A glycine in the turn just beyond a helix is the landmark of this site: having no side chain, it leaves the backbone around it open to an approaching partner. It belongs to a helix-turn-helix transcriptional regulator from Aliiroseovarius, shown here as a sequence that may be a single domain of the protein. The binder is an antibody Fv, with residues numbered sequentially along each chain.

Target: MSYTSKTDTPEEFLTIPQAAGLLGIPTTTLRRAVKCGIVPSYRPLGQRVRVRLSEIIAVIEAQKVGGQRDG

Starting design: VH: EVQLQQSGAELVKPGASVKLSCTSSGFTSIVNKVQWVKQRPEEGLEWIGRINVYLGFIKYDPKFQGKATITVDTSSNTAYLQLNSLTSEDTALYYCTRLLRTPSSLRDYWGQGTLVTVSA VL: DIQMTQSPASLSASVGETVTITCRASGNIDAQLSWFQQKQGKSPQLLVYSLFNFQDGVPSRFSGSGSGTQYSLKINSLQPEDFGTYYCQHYNSDRATFGGGTKLEIK

The two are predicted to dock like this:
Amino acid sequence: MSYTSKTDTPEEFLTIPQAAGLLGIPTTTLRRAVKCGIVPSYRPLGQRVRVRLSEIIAVIEAQKVGGQRDG
Amino acid sequence: EVQLQQSGAELVKPGASVKLSCTSSGFTSIVNKVQWVKQRPEEGLEWIGRINVYLGFIKYDPKFQGKATITVDTSSNTAYLQLNSLTSEDTALYYCTRLLRTPSSLRDYWGQGTLVTVSA
Amino acid sequence: DIQMTQSPASLSASVGETVTITCRASGNIDAQLSWFQQKQGKSPQLLVYSLFNFQDGVPSRFSGSGSGTQYSLKINSLQPEDFGTYYCQHYNSDRATFGGGTKLEIK
């Protein structure tokens, strides 16, 4: 399957492993958040669950409480 | 605008350690990972490891276990790469890189690179 | 552990030609693959992530394809600004692995 570059295409749907890899978080952490309904998810035509990266980031940002973590 | 500013070039002796820095400016969400990448002169890219800054998850390529330590200071928006027990194989350009989600796509940002030269 | 084999290692082409760069994984990577471009003396830059999601500003002459263990980046009507070194990268939540790179030079 081939795709060309475009600038106004709707955001692509990712599998949970794909999104977890891009965010650098455990796949199990993201999968649990999807199961709990915290992260919006989609099951097109009953197929494997899909997520959008922007929505995951927005959820994480909304749950952020102004602390900092020691490195 | 987002910028990643890396610390200056290092000239070090074998066996020493060095700590490189990568400071983010232009404030962005810290939900994305910070990655470190090695490039020896005239060679390809090697992934060293990453830290998810918000959640604290750290991973390294097995080749860099024990060699590299990645840390972050969130109060200064600075990530660090420490390299131990330096040898000539560690002479390389070291990049930091981050991802930021824009409304239409995912945007990557790279520092300018820090050259580490290990010379006897 | 997933190893990435990129071919060709170098490629000479003229402006206007079409080129294809291939990356082969040692196992199924489920389209968790990105392509990067590095111009001489510059930092690398992401072109496409998760196979099909091109960055803003990447010209439509760039296209990707592949599944399973083999993936390709195709550049139609090559332009002067396209010359440089291209890297594929497999990634997951645990680590990332770059291919060896393809140096694309002007003929």
């Amino acid at each position: 399957m081939s795709y060309t570059s475009k600038t106004d295409t709707p955001e692509e749907f990712l599998t949970i492993p794909q999104a977890a890899g891009l965010l650098g978080i455990p796949t199990t952490t993201l999968r649990r958040a999807v199961k709990c309904g915290i992260v919006p998810s989609y099951r097109p035509l009953g197929q494997r669950v899909r997520v959008r990266l922007s929505e995951i980031i927005a959820v994480i940002e909304a749950q952020k409480v102004g602390g900092q973590r020691d490195g | 605008e987002v910028q990643l500013q890396q610390s200056g070039a290092e000239l070090v002796k074998p066996g020493a350690s060095v700590k490189l820095s990568c400071t983010s400016s232009g404030f962005t969400s810290i939900v994305n990972k910070v990655q470190w990448v090695k490039q020896r002169p005239e060679e390809g890219l090697e992934w060293i490891g990453r830290i998810n800054v918000y959640l604290g998850f750290i991973k390294y390529d097995p080749k860099f276990q024990g060699k590299a330590t990645i840390t972050v200071d969130t109060s200064s928006n600075t990530a660090y790469l420490q390299l131990n027990s330096l040898t000539s194989e560690d002479t390389a350009l070291y990049y930091c890189t981050r991802l930021l989600r824009t409304p239409s796509s995912l945007r990557d940002y790279w520092g300018q690179g820090t050259l580490v030269t290990v010379s006897a | 552990d997933i190893q990435m084999t990129q071919s060709p290692a170098s490629l000479s082409a003229s402006v206007g030609e079409t080129v294809t760069i291939t990356c082969r994984a040692s196992g199924n990577i489920d389209a968790q693959l990105s392509w990067f471009q590095q111009k001489q003396g510059k930092s690398p830059q992401l072109l496409v992530y998760s196979l099909f999601n091109f960055q803003d500003g990447v010209p439509s002459r760039f296209s990707g394809s592949g599944s399973g263990t083999q993936y390709s980046l195709k550049i139609n009507s090559l332009q002067p600004e396209d010359f440089g070194t291209y890297y594929c990268q497999h990634y997951n939540s645990d680590r990332a692995t770059f291919g060896g790179g393809t140096k694309l030079e002007i003929k």

Every structure and outcome described here is a computed view of the interface, and none comes from a laboratory measurement.

Binder residues are marked heavy or light throughout, and residues without a chain name are the target's. The glycine is G24. Before it runs the helix from P17 to L23, and after it come I25 and P26. Nearby lie a second helix bearing I57 and I60 and the acidic pair E11 and E12. Each design is compared with the working design, the best so far, which is initially the starting one.

## Design 1: heavy R50L

Set against the working design, heavy R50L ranks about equally for predicted binding. The arginine, in CDR-H2, lies against G24 and hydrogen-bonds to its backbone, whereas leucine makes no consistent contact. The binder settles into a different position, where heavy N52 bonds to the G24 backbone and heavy L99 meets L22. These replacements may offset the loss. The arginine stays.

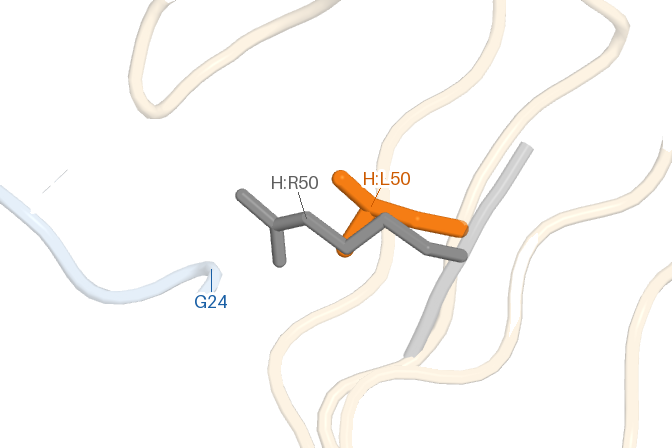
Heavy R50L beside G24, with the old side chain in gray, the new one in orange and the target in blue. Here and below, any dashes link polar atoms that lie close in one sampled model; the text counts only contacts that most of the models share.

## Design 2: light Y91R

Light Y91R is likely to be detrimental to predicted binding. The tyrosine, in CDR-L3, covers G21 and L22, which the arginine only grazes. Light D30 also loses its salt bridge to R48, and light Q32 loses both its hydrogen bond and its packing at P17. A flexible, charged side chain seems a poor partner for this nonpolar stretch of helix, and the mutation is dropped.

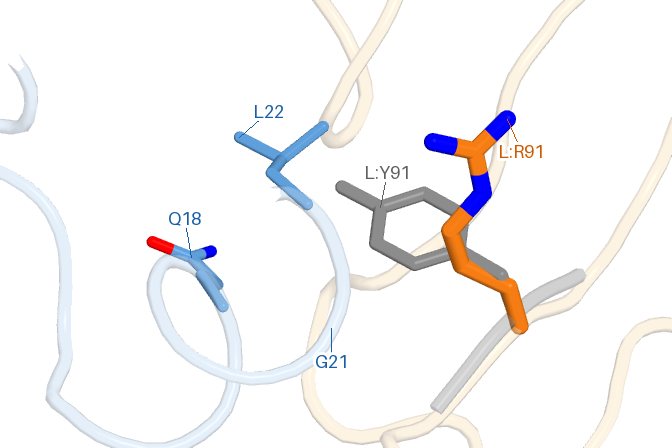
Light Y91R near target residues Q18, G21 and L22.

## Design 3: heavy L99F

For heavy L99F, predicted affinity is similar to that of the working design. The CDR-H3 leucine just brushes L22, and the larger phenylalanine rests against it. However, the binder moves, and heavy R101 no longer lies against E11. One contact appears to be traded for another, and the leucine is kept.

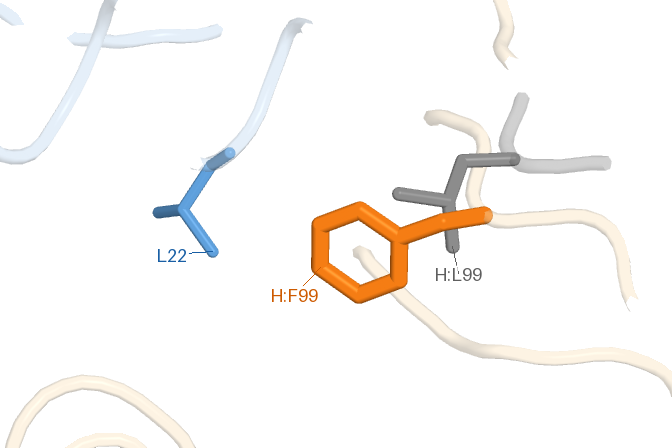
Heavy L99F next to target residue L22.

## Design 4: heavy N52Q

With heavy N52Q, predicted binding goes up. The CDR-H2 asparagine hydrogen-bonds to the backbone of L23, while glutamine, the same amide on a longer arm, lies against G24 instead. Heavy I30 gains contact with K64 and heavy L99 with L22, although heavy R101 leaves S54. The extra reach may let the binder sit more comfortably over the turn, so the benefit could be spread across several residues. This becomes the working design.

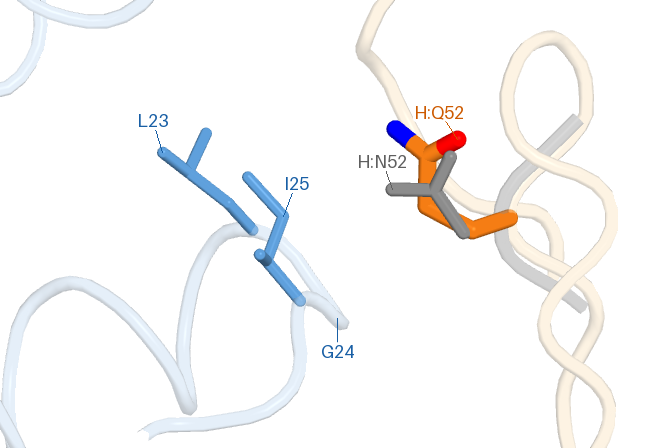
Heavy N52Q at the target's L23, G24 and I25.

## Design 5: heavy F57Y and light L51G

The predicted change for heavy F57Y together with light L51G is an increase in binding. In the working design, heavy F57 in CDR-H2 touches P26, and the tyrosine spans both I25 and P26. Light position 51, in CDR-L2, has no lasting target contact as either leucine or glycine, so any effect there would be indirect, perhaps through loop flexibility. Because the mutations arrive together, neither can be given the credit. Both are carried forward.

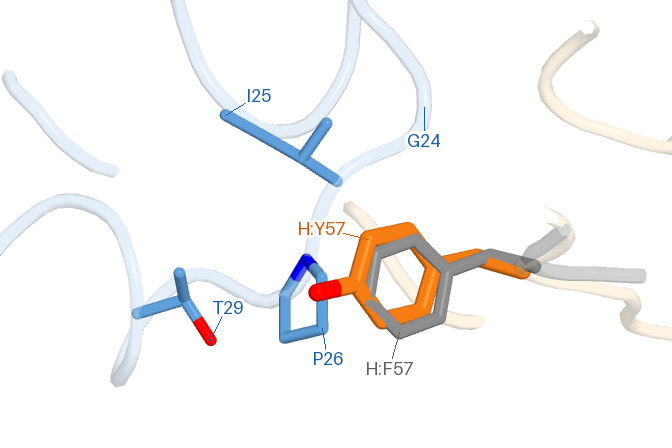
Heavy F57Y with target residues G24, I25, P26 and T29.

## Design 6: heavy Y57H

Compared with the working design, heavy Y57H ranks about the same for modelled binding. The smaller ring gives up I25 and only skims P26. Heavy R50 loses its bond to the G24 backbone, and light S93 loses its contacts with P26 and T27. Heavy L55 moves onto I25, which may compensate in part, but the contacts do not fully explain so little change. The tyrosine remains.

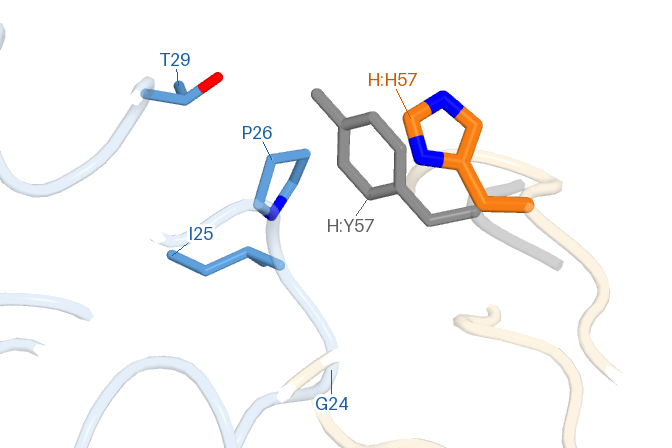
Heavy Y57H with target residues G24, I25, P26 and T29.

## Design 7: light Y91L

Light Y91L is predicted to benefit binding. Leucine covers G21 and L22 just as tyrosine does, and the backbone of light S50 gains a hydrogen bond to Q18. Taken with the arginine result, this suggests that the position needs close nonpolar contact but no aromatic ring. The smaller side chain may also let the light chain draw nearer to the helix. The mutation joins the working design.

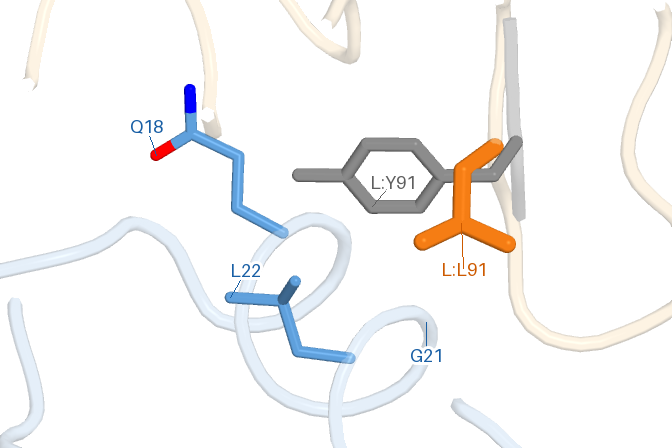
Light Y91L near target residues Q18, G21 and L22.

## Design 8: heavy L55F

The heavy L55F variant has much the same computed affinity as the working design. The CDR-H2 leucine rests on I60, and phenylalanine keeps that contact while reaching I25. Both side chains suit these isoleucines, and the wider coverage brings no evident gain, so leucine is retained.

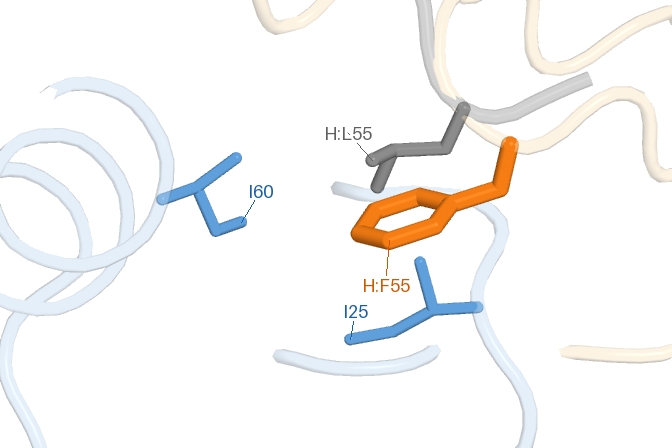
Heavy L55F with the target's I25 and I60.

## Design 9: heavy N32Y

When heavy N32Y is introduced, predicted binding stays put. Neither asparagine nor tyrosine at this CDR-H1 position engages the target in any sustained way. Belonging to a binding loop does not by itself put a side chain in the interface. The working design is unchanged.

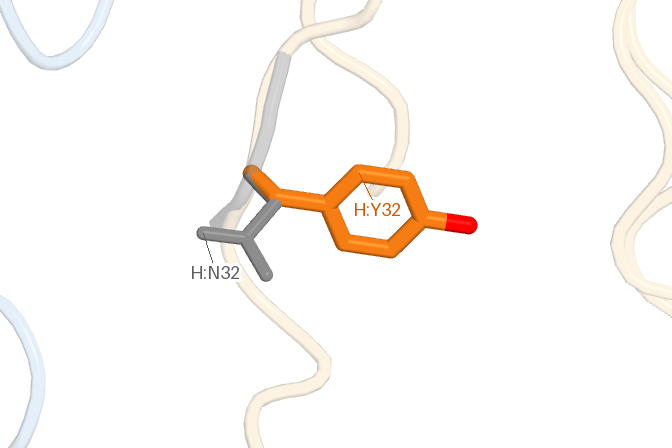
Heavy N32Y, with no target residue close enough to be drawn.

## Design 10: light S93R

The computed effect of light S93R is a large decrease in binding. The CDR-L3 serine nestles against A20 and P26 and hydrogen-bonds to T27. Arginine still touches P26 and T27, but it loses A20 and the hydrogen bond. The likely explanation is that a short hydroxyl side chain fits a confined spot where a long, charged one cannot settle. The serine is kept.

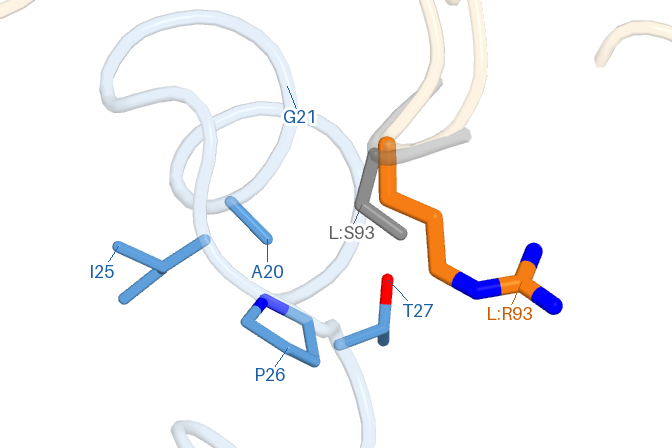
Light S93R among target residues A20, G21, I25, P26 and T27.

## Design 11: light Q32I

Next to the working design, light Q32I ranks lower for predicted binding. The CDR-L1 glutamine lies along P17 and Q18 and hydrogen-bonds to the P17 backbone. Isoleucine is shorter, has no polar group to offer, and makes only glancing contact with both residues. The start of the helix appears to call for reach and a hydrogen-bonding tip, and the mutation is set aside.

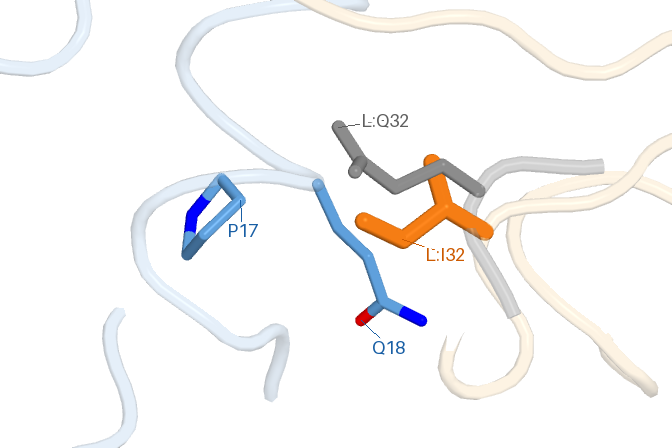
Light Q32I beside target residues P17 and Q18.

## Design 12: heavy L55F and light S93R

Heavy L55F combined with light S93R is expected to be severely detrimental to binding. The phenylalanine again adds I25 to its contact with I60. The arginine now keeps none of the serine's contacts with A20, P26 and T27, and light Q32 comes away from P17. Since heavy L55F alone is neutral and light S93R alone causes a large drop, the arginine is the probable cause. Neither mutation is kept.

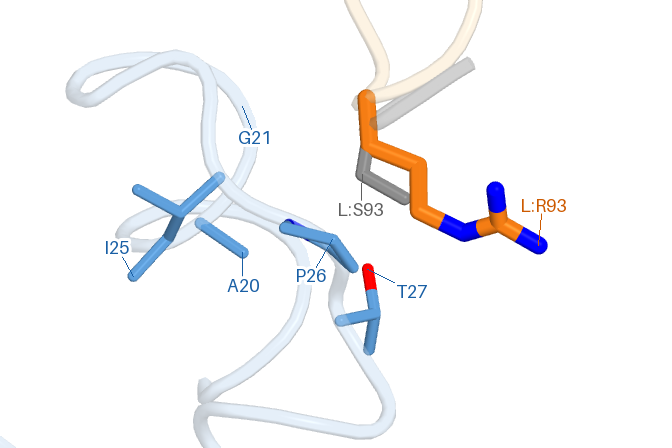
Light S93R, one mutation of the pair, with target residues A20, G21, I25, P26 and T27.

## Design 13: heavy Y54F

For heavy Y54F, modelled affinity is close to that of the working design. By this stage the CDR-H2 tyrosine has only a marginal contact with K64, and phenylalanine has no dependable contact at all. The hydroxyl seems to contribute little. Tyrosine stays in place.

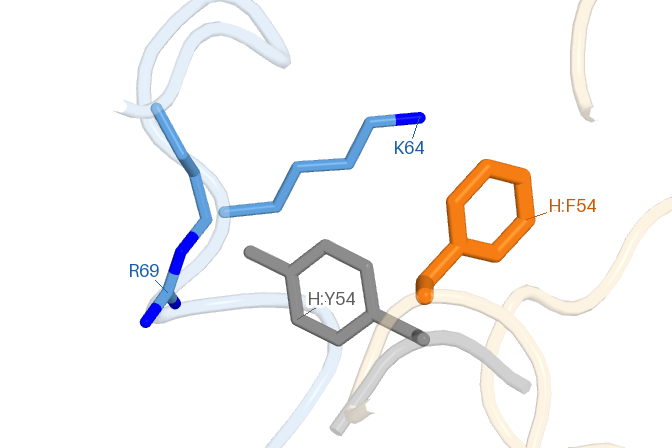
Heavy Y54F near target residues K64 and R69.

## Design 14: heavy Y57N

With heavy Y57N, predicted binding holds about level. Asparagine only brushes G24 and P26, where tyrosine covers I25 and P26. Heavy K33 loses its packing against L22, and light S93 its packing against P26. As with histidine, heavy L55 takes up the contact with I25, so a neighbor may be filling in. A ring at this position appears dispensable, though with no gain the tyrosine is retained.

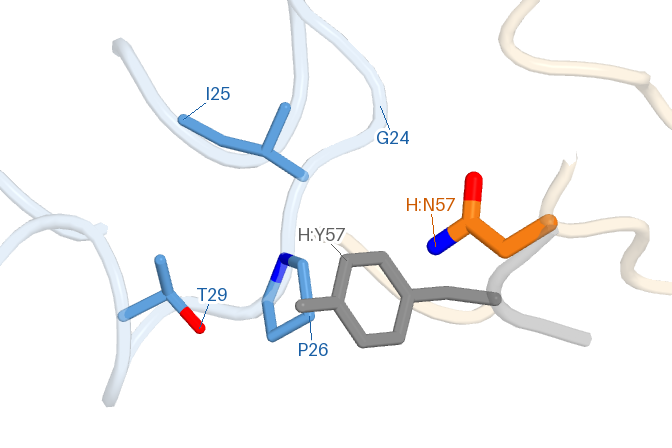
Heavy Y57N with target residues G24, I25, P26 and T29.

## Design 15: heavy Y54W

The predicted change in binding for heavy Y54W is essentially none. Whereas tyrosine only skims K64, tryptophan lies against L23, I57 and I60 and hydrogen-bonds to E61. Heavy L55 gains I25, but heavy Y57 loses it, and heavy K33 no longer rests against L22. The bulky ring may displace its neighbors enough to cancel what it adds, a reminder that a richer set of contacts need not improve a design. It is not adopted.

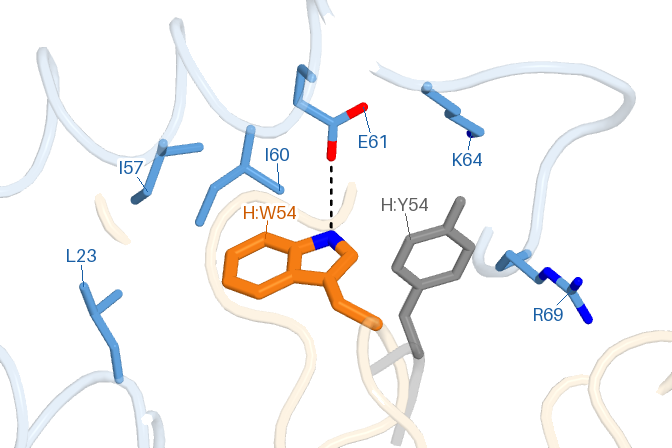
Heavy Y54W with target residues L23, I57, I60, E61, K64 and R69.

## Design 16: light Q32I and light L91I

Measured against the working design in the prediction, light Q32I with light L91I ranks far lower for binding. Light I32 rests on P17 and Q18 but cannot form the glutamine's hydrogen bond. Light I91 loses L22 and only grazes G21, and the backbone bond from light A31 to Q18 disappears. The drop exceeds that for light Q32I alone, which suggests that isoleucine, branching nearer the backbone, fits position 91 less well than leucine. That mutation is not tested by itself, so the inference is tentative. Both are discarded.

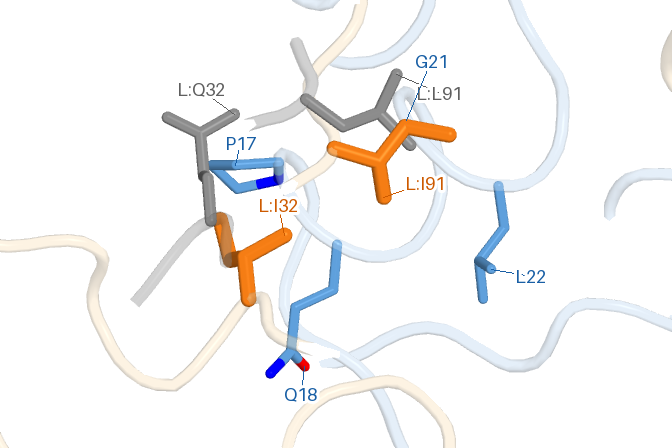
Light Q32I and light L91I along target residues P17, Q18, G21 and L22.

## The final design

The best overall is design 7, which carries heavy N52Q, heavy F57Y, light L51G and light Y91L. Its predicted binding is far better than that of the starting design, and its interface is modelled with confidence.

Final design: VH: EVQLQQSGAELVKPGASVKLSCTSSGFTSIVNKVQWVKQRPEEGLEWIGRIQVYLGYIKYDPKFQGKATITVDTSSNTAYLQLNSLTSEDTALYYCTRLLRTPSSLRDYWGQGTLVTVSA VL: DIQMTQSPASLSASVGETVTITCRASGNIDAQLSWFQQKQGKSPQLLVYSGFNFQDGVPSRFSGSGSGTQYSLKINSLQPEDFGTYYCQHLNSDRATFGGGTKLEIK

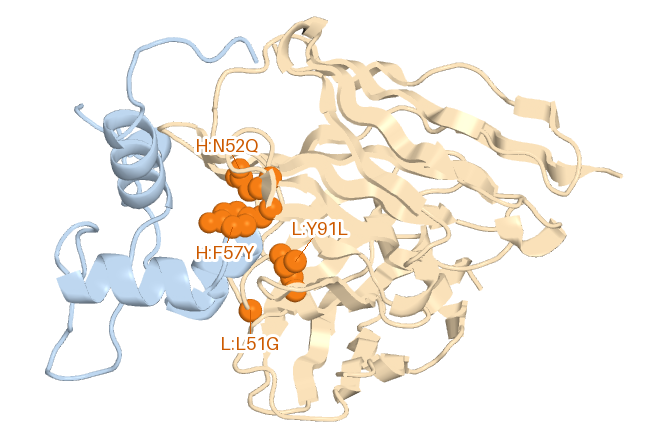
The final complex, with the target in pale blue, the binder in pale orange and the side chains that differ from the start as orange spheres.

## What the target wants

The predictions favor a close fit along the helix and turn from P17 to T27. The preferred residues are a leucine at light 91 over G21 and L22, a glutamine at light 32 bonding to the P17 backbone, and a small serine at light 93 bonding to T27. Glutamine is also favored over asparagine at heavy 52, where in the final model it lies across G24 and I25 and bonds to the L23 backbone.

Other contacts support this core in the model, though no mutation tests them. Heavy K33 bonds to the backbone of G21 and L22, and heavy V31 meets L23, I57 and I60. Heavy R101 forms salt bridges with E11 and E12, and light D30 forms one with R48.

Heavy positions 32, 50, 54, 55, 57 and 99 tolerate the replacements tried, and added bulk among them brings no clear predicted gain on its own. The predictions argue against arginine at light 91 or 93, against replacing the amide at light 32 with isoleucine and, less certainly, against isoleucine at light 91.